# A minibinder against a PepSY domain-containing protein

The site on this PepSY domain-containing protein from Hyphomicrobiales posed a problem of mixed chemistry. It offered little hydrophobic surface: a helix carried a valine and an alanine among serines and longer polar or charged side chains, and a mostly polar loop and strand region lay beyond it. A binder had to bury what nonpolar surface there was while accommodating the polar groups around it.

Target sequence: MRNLVLALGSVLMAAAPALADRPLTEEEKVKLQSAVSAQGCSGGKLEFDDGHYEVDDAKCDDGKTYDLKFDAEFSLIRKKLER

Starting design, a minibinder of 67 residues: SSMELLLQLIQLFPIQVARMRRNGIDADKYIRRHEKMVKEDPEGSPESVRKHHKFMQEINDKLAAAQ

Structure prediction before any mutation:
């Protein structure tokens, strides 16, 4: 009957991470959190997307929340005020 | 390497001390803890990197809470 084999195949394909960003390695987490701290910021959701690092909702020492973007060498490319 | 990461975390600590003091956080107890951690494992094992990273995350949580 028609459907079960195809559905199981689809589930197996989805077992790989299908996210736009991949998990960060331990090395990347250390380096990225270091770069974020050097900007006077803390926290945020750490992501890697197509050759760049993104940090969503970092809290910075001016009391405001920013989205940060870093290049592959962990240099700041953009700091965008969220609120 | 683990040693390279450990050195990066150790170099970050003075920046975090300045941030803690600016935010009214008692940095002196973190300084004593950091000194003890560095003396315990100076070779940069993966375990030492994880301890220093976790310690740095604790400091970041305190800084974020002080906002």
């Amino acid at each position: 009957m028609r459907n079960l084999v195809l559905a199981l195949g689809s589930v197996l394909m989805a077992a790989a991470p299908a996210l736009a960003d991949r998990p960060l390695t331990e090395e990347e987490k250390v380096k990225l959190q270091s770069a974020v701290s050097a900007q006077g910021c803390s926290g945020g959701k750490l992501e890697f997307d197509d050759g760049h690092y993104e940090v969503d909702d970092a809290k910075c020492d001016d009391g405001k929340t920013y989205d940060l973007k870093f290049d592959a060498e962990f240099s700041l490319i953009r700091k965008k005020l969220e609120r | 390497s683990s040693m390279e990461l450990l050195l990066q975390l150790i170099q970050l600590f003075p920046i975090q001390v300045a941030r803690m003091r600016r935010n009214g956080i008692d940095a002196d107890k973190y300084i004593r803890r950091h000194e003890k951690m560095v003396k315990e494992d100076p070779e940069g094992s993966p375990e030492s990197v994880r301890k220093h990273h976790k310690f740095m995350q604790e400091i970041n949580d305190k800084l974020a809470a002080a906002q």

All structures, and all judgments of whether a mutation strengthened, weakened or preserved binding, were computed rather than measured. Each variant was made from the running best and compared with it.

The binder approached with its first and third helices. On helix 1, Leu5, Gln8, Leu9 and Leu12 lay along the target helix between Glu27 and Ser37, while Arg19 reached the target's Gly40 to Ser42 loop and Asp61. On helix 3, His53 met the target helix and Asn60 met the loop.

## The helix 3 edge and the helix 1 face

With Leu63→Ile made, recognition of the target was predicted to improve. Leu63, late in binder helix 3, had only grazed the target's Ser42, and isoleucine made similarly faint contact with the target's Asp61. The mutation kept the side chain's size and hydrophobicity but moved its branch closer to the backbone. Such marginal contacts did not explain the gain. Ile63 was carried forward.

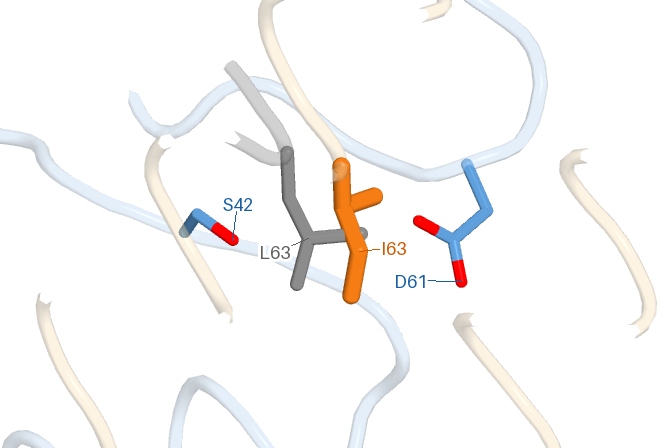
Leu63→Ile, with the old side chain in gray, the new one in orange, and the target's Ser42 and Asp61 in blue. These views use one predicted model apiece and draw its polar contacts as dashes; the text follows the consensus of the predictions, so the two can differ.

The Leu5→Glu variant was predicted to be a far worse binder than the running best. Leu5, near the start of helix 1, had rested against the target's Glu27, Val30 and Lys31, where the valine and the carbon stems of two charged residues could form a nonpolar patch. The variant could not be placed reliably on the target. A carboxylate probably suited neither burial against Val30 nor proximity to the negative Glu27.

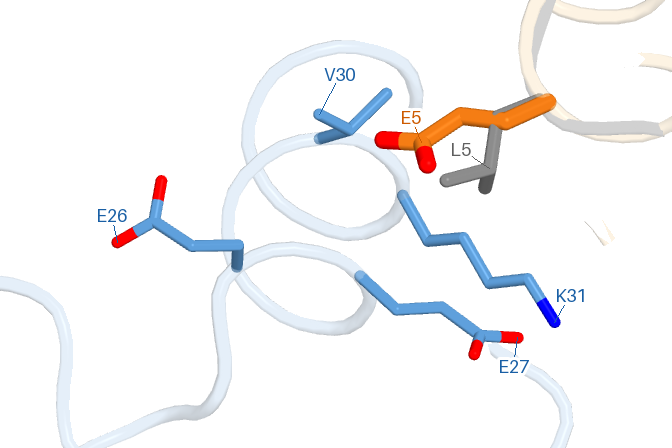
Leu5→Glu laid onto the earlier design's pose, with target residues Glu26, Glu27, Val30 and Lys31.

For Arg19→Leu, the predicted outcome was a large loss of affinity. The binder's arginine had lain against the target's Gly40 and Cys41, hydrogen-bonded to the Cys41 backbone and to Ser42, and formed a salt bridge with Asp61. No dependable complex emerged with leucine, whose shorter, nonpolar side chain could supply none of those polar interactions.

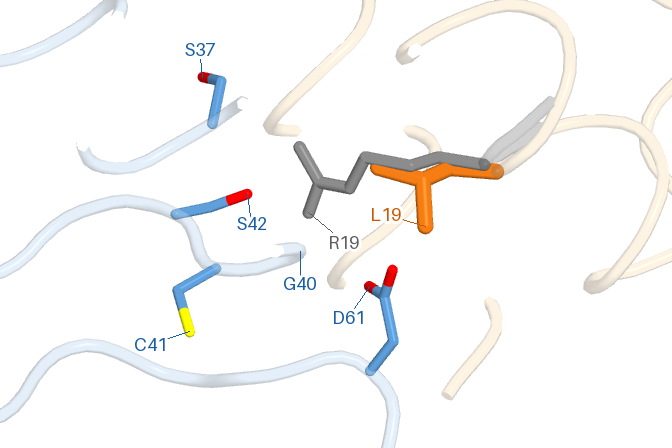
Arg19→Leu overlaid on the earlier pose, with the target's Ser37, Gly40, Cys41, Ser42 and Asp61.

Carrying Ile15→Arg, the binder was expected to engage the target much less readily. Ile15 on helix 1 had covered the target's Ala38, one of the site's few nonpolar side chains. The variant's binding mode was uncertain, but a long, charged arginine was plausibly a poor partner for a methyl group, which could not compensate it for the water it shed.

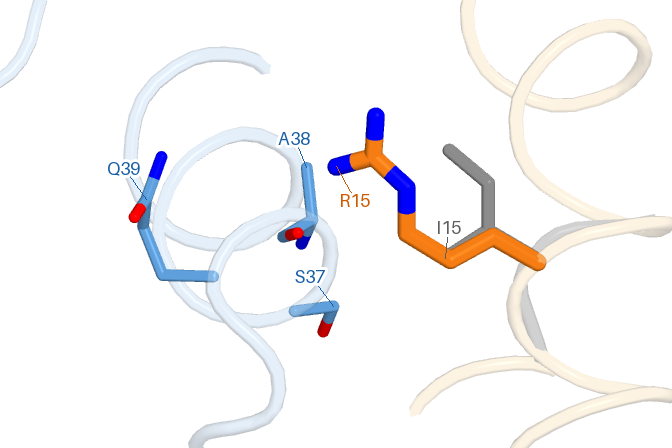
Ile15→Arg set onto the earlier pose, beside target residues Ser37, Ala38 and Gln39.

The computed effect of Arg19→Gln was strongly unfavorable for binding. Unlike leucine, glutamine could in principle have donated hydrogen bonds to the target's Cys41 and Ser42, yet it too gave no trustworthy complex. Polarity alone seemed insufficient, which suggested that arginine's reach, its charge opposite the target's Asp61, or both were needed.

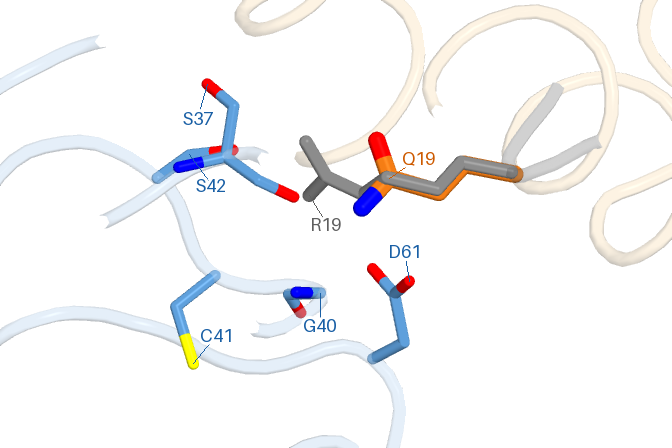
Arg19→Gln superimposed on the earlier pose, with the target's Ser37, Gly40, Cys41, Ser42 and Asp61.

## A binder loop outside the contact surface

The Glu43→Asp variant's modelled affinity was higher than that of the running best. Position 43 sat in a binder loop, and neither residue kept a consistent contact with the target. Aspartate preserved the negative charge with one methylene fewer. It might have suited the loop's local geometry, but the contacts offered no explanation. Asp43 joined Ile63 in the running best.

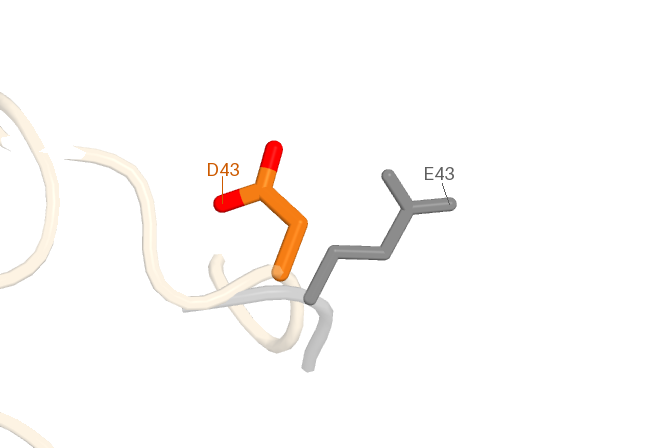
Glu43→Asp, with the old binder laid onto the new pose and no target residue near enough to be drawn.

## Along the target helix

Once Leu12→Phe was made, predicted recognition of the target deteriorated sharply. Leu12, in the middle of binder helix 1, had sat against the target's Ser34 and Ser37. With phenylalanine, no convincing arrangement of the two proteins was found. Small residues such as serine let helices approach closely, and a rigid aromatic ring was probably too bulky for that spacing.

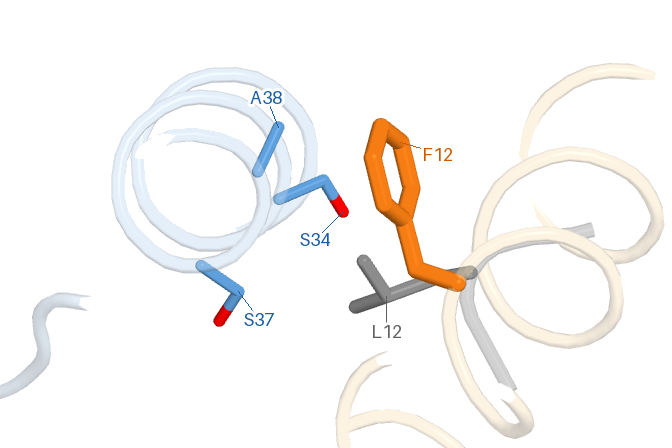
Leu12→Phe, shown with the target's Ser34, Ser37 and Ala38.

The Leu5→Asp variant was modelled as a much poorer binder than the running best. Leucine's contacts with the target's Glu27, Val30 and Lys31 gave way to an unresolved binding mode, as they had with glutamate. Two acids of different lengths had fared alike, which pointed to the negative charge or the missing hydrophobic surface as the likely cause.

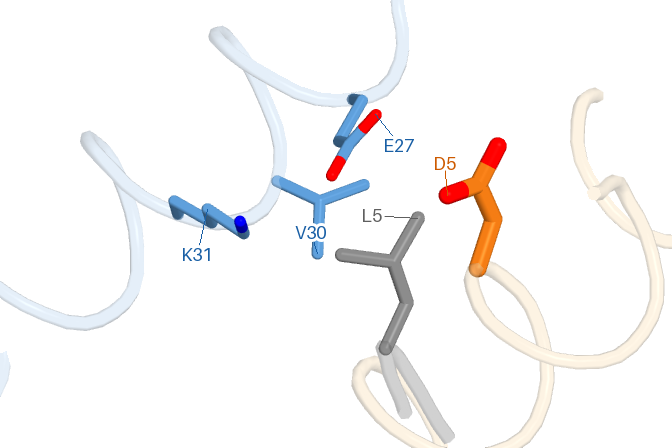
Leu5→Asp, shown with target residues Glu27, Val30 and Lys31.

For Asn60→Ile, the prediction was a steep drop in affinity. Asn60 on binder helix 3 had hydrogen-bonded to the target's Ser37 and Ser42 and rested against the latter, linking the target helix to the following loop. The variant had no reliable placement. Isoleucine was similar in size but lacked the amide, and would presumably have left both hydroxyls without this partner.

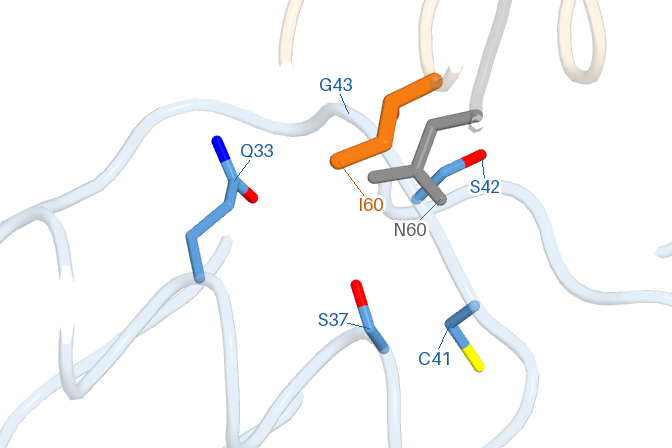
Asn60→Ile among the target's Gln33, Ser37, Cys41, Ser42 and Gly43.

With His53→Val, the binder was predicted to bind far less readily. His53 on helix 3 had done two jobs, leaning on the target's Lys29 and Val30 while hydrogen-bonding to Gln33. The valine variant did not settle into a credible complex. Its short side chain could not form that hydrogen bond and may also have covered less of the target helix.

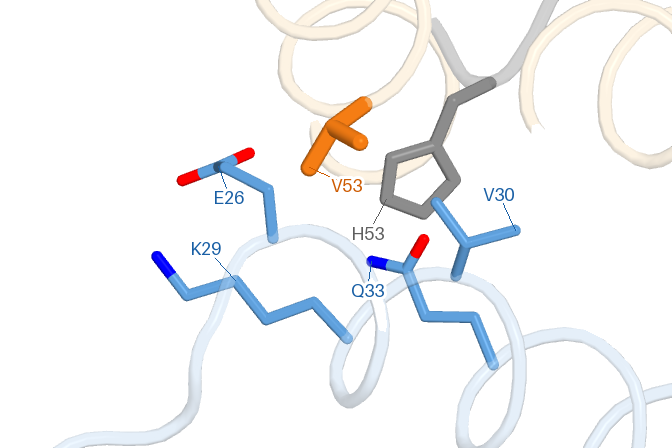
His53→Val, with the target's Glu26, Lys29, Val30 and Gln33.

The computed effect of Gln8→Ile was strongly favorable for binding. Both residues at this helix 1 position lay against the target's Lys31, but isoleucine probably matched the lysine's aliphatic stem better and extended the binder's nonpolar strip of Leu5, Leu9 and Leu12.

Contacts also shifted elsewhere. The binder's Glu4 gained a salt bridge with Lys31, although it came near the like charge of the target's Glu27. Two hydrogen bonds disappeared, from binder Arg19 to target Ser42 and from binder Gln57 to target Gln33. The improved fit around Lys31 apparently outweighed these costs, and Ile8 was kept alongside Asp43 and Ile63.

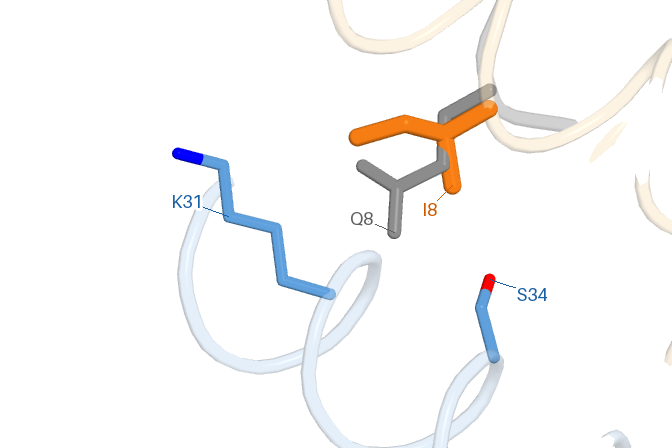
Gln8→Ile, beside the target's Lys31 and Ser34.

The His53→Leu variant's predicted affinity was much lower than that of the running best. Leucine kept contact with the target's Val30 but lost the hydrogen bond to Gln33. Elsewhere, binder Ile8 reached target Val30, binder Arg19 regained its bond to target Ser42, and binder Arg50 formed a salt bridge with target Glu26. The binder's Glu4 moved clear of the target's Glu27, but both it and Leu5 lost their hold on the target's Lys31. Taken with the valine result, this suggested that position 53 needed a polar partner for Gln33, and that new contacts elsewhere were no substitute.

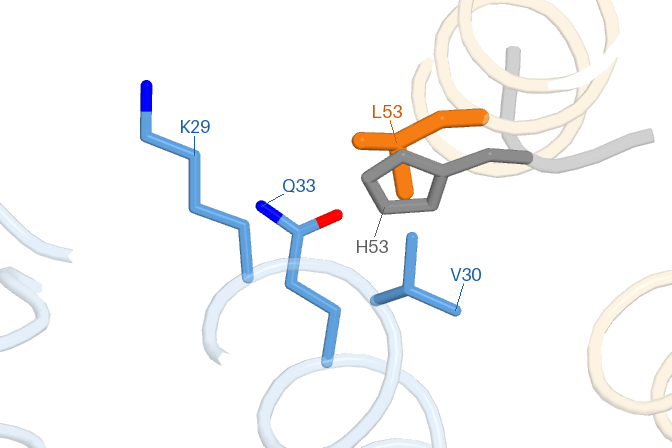
His53→Leu, with target residues Lys29, Val30 and Gln33.

## The target loop and the adjoining helical turns

With Arg19→Tyr in place, recognition of the target was expected to worsen greatly. In the running best, the binder's Arg19 still touched the target's Gly40 and paired with Asp61, though it no longer hydrogen-bonded to Cys41 or Ser42. Tyrosine gave no well-defined complex. It offered length and a hydroxyl, but these seemingly could not replace a flexible, positively charged side chain.

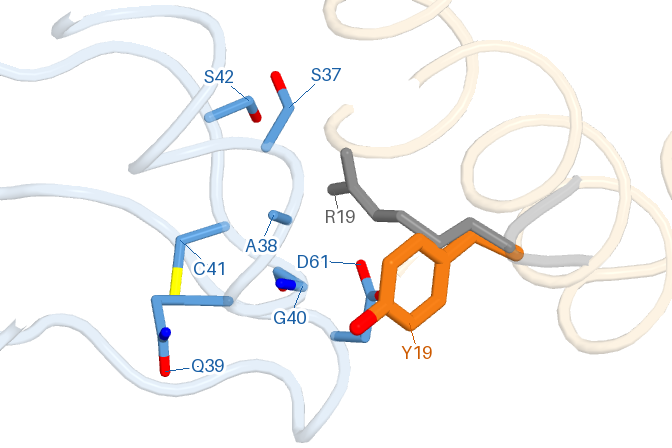
Arg19→Tyr laid onto the earlier pose, with the target's Ser37 through Ser42 and Asp61.

The Leu12→Arg variant was computed to be a far weaker binder than the running best. Leu12 by then nestled against the target's Ser34, Ser37 and Ala38, whereas the arginine variant could not be positioned with confidence. Arginine and phenylalanine differed chemically but were both larger than leucine, so crowding was the simplest shared explanation, perhaps compounded here by burial of a charge.

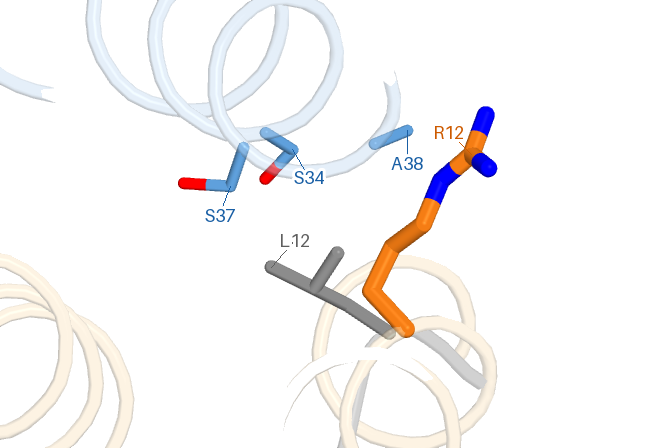
Leu12→Arg overlaid on the earlier pose, with the target's Ser34, Ser37 and Ala38.

For Arg19→His, the modelled outcome was a large loss of affinity. Arginine's contact with the target's Gly40 and its salt bridge with Asp61 gave way to an uncertain binding mode. Histidine, short and mostly uncharged at neutral pH, was unlikely to sustain that ion pair. Leucine, glutamine and tyrosine had likewise lacked a positive charge.

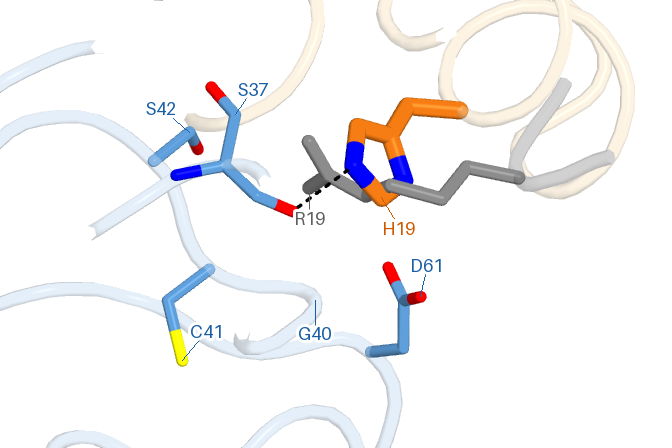
Arg19→His, with target residues Ser37, Gly40, Cys41, Ser42 and Asp61.

Carrying Gln57→His, the binder was predicted to bind less readily. Gln57 on helix 3 had only brushed the target's Gln33, whereas histidine hydrogen-bonded to it, and the binder's Arg19 recovered its bond to the target's Ser42. These gains did not explain the decline, but they showed that extra hydrogen bonds in a model were no guarantee of a better prediction. Gln57 stayed.

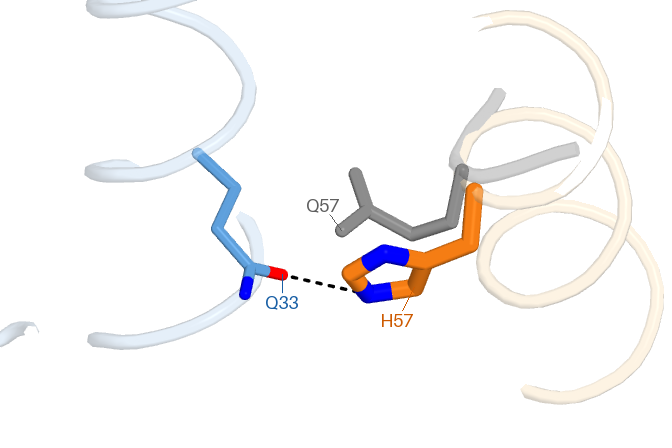
Gln57→His, beside the target's Gln33.

## The whole interface

The best design overall carried Gln8→Ile + Glu43→Asp + Leu63→Ile. It was predicted to bind far better than the starting design, and its interface was modelled with confidence.

Final sequence: SSMELLLILIQLFPIQVARMRRNGIDADKYIRRHEKMVKEDPDGSPESVRKHHKFMQEINDKIAAAQ

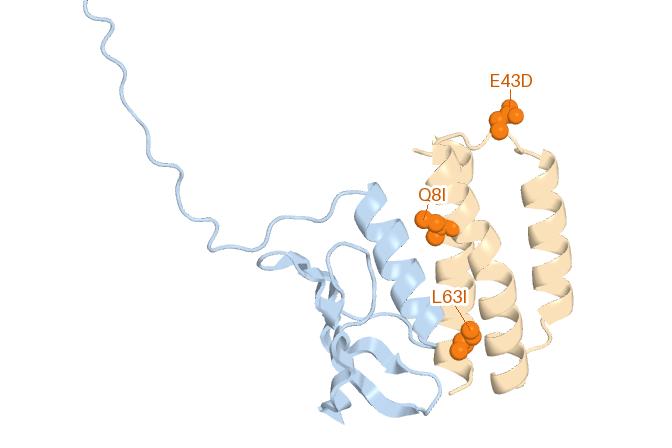
The final complex, with the target in pale blue, the binder in pale orange, and the side chains that differ from the start as orange spheres.

The predictions favored a strip of medium-sized aliphatic side chains on binder helix 1. Leu5, Ile8 and Leu9 covered the area around the target's Val30 and Lys31, while Leu12 and Ile15 fitted over its small Ser34, Ser37 and Ala38. Acids at position 5, larger residues at 12 and arginine at 15 were all strongly disfavored.

Around that strip, they favored specific polar partners: binder Arg19 for target Asp61, binder His53 for target Gln33, and binder Asn60 for target Ser37 and Ser42. The binder's Arg22 and Gln67 also engaged Asp61, and its Glu4 paired with Lys31, though none of these three was varied. Asp43 and Ile63 were preferred in the binder for reasons the contacts left open. By these predictions, a design for this target should keep the aliphatic strip compact, retain a long, positive side chain at position 19, and avoid trading the hydrogen-bonding groups at 53 and 60 for purely nonpolar ones.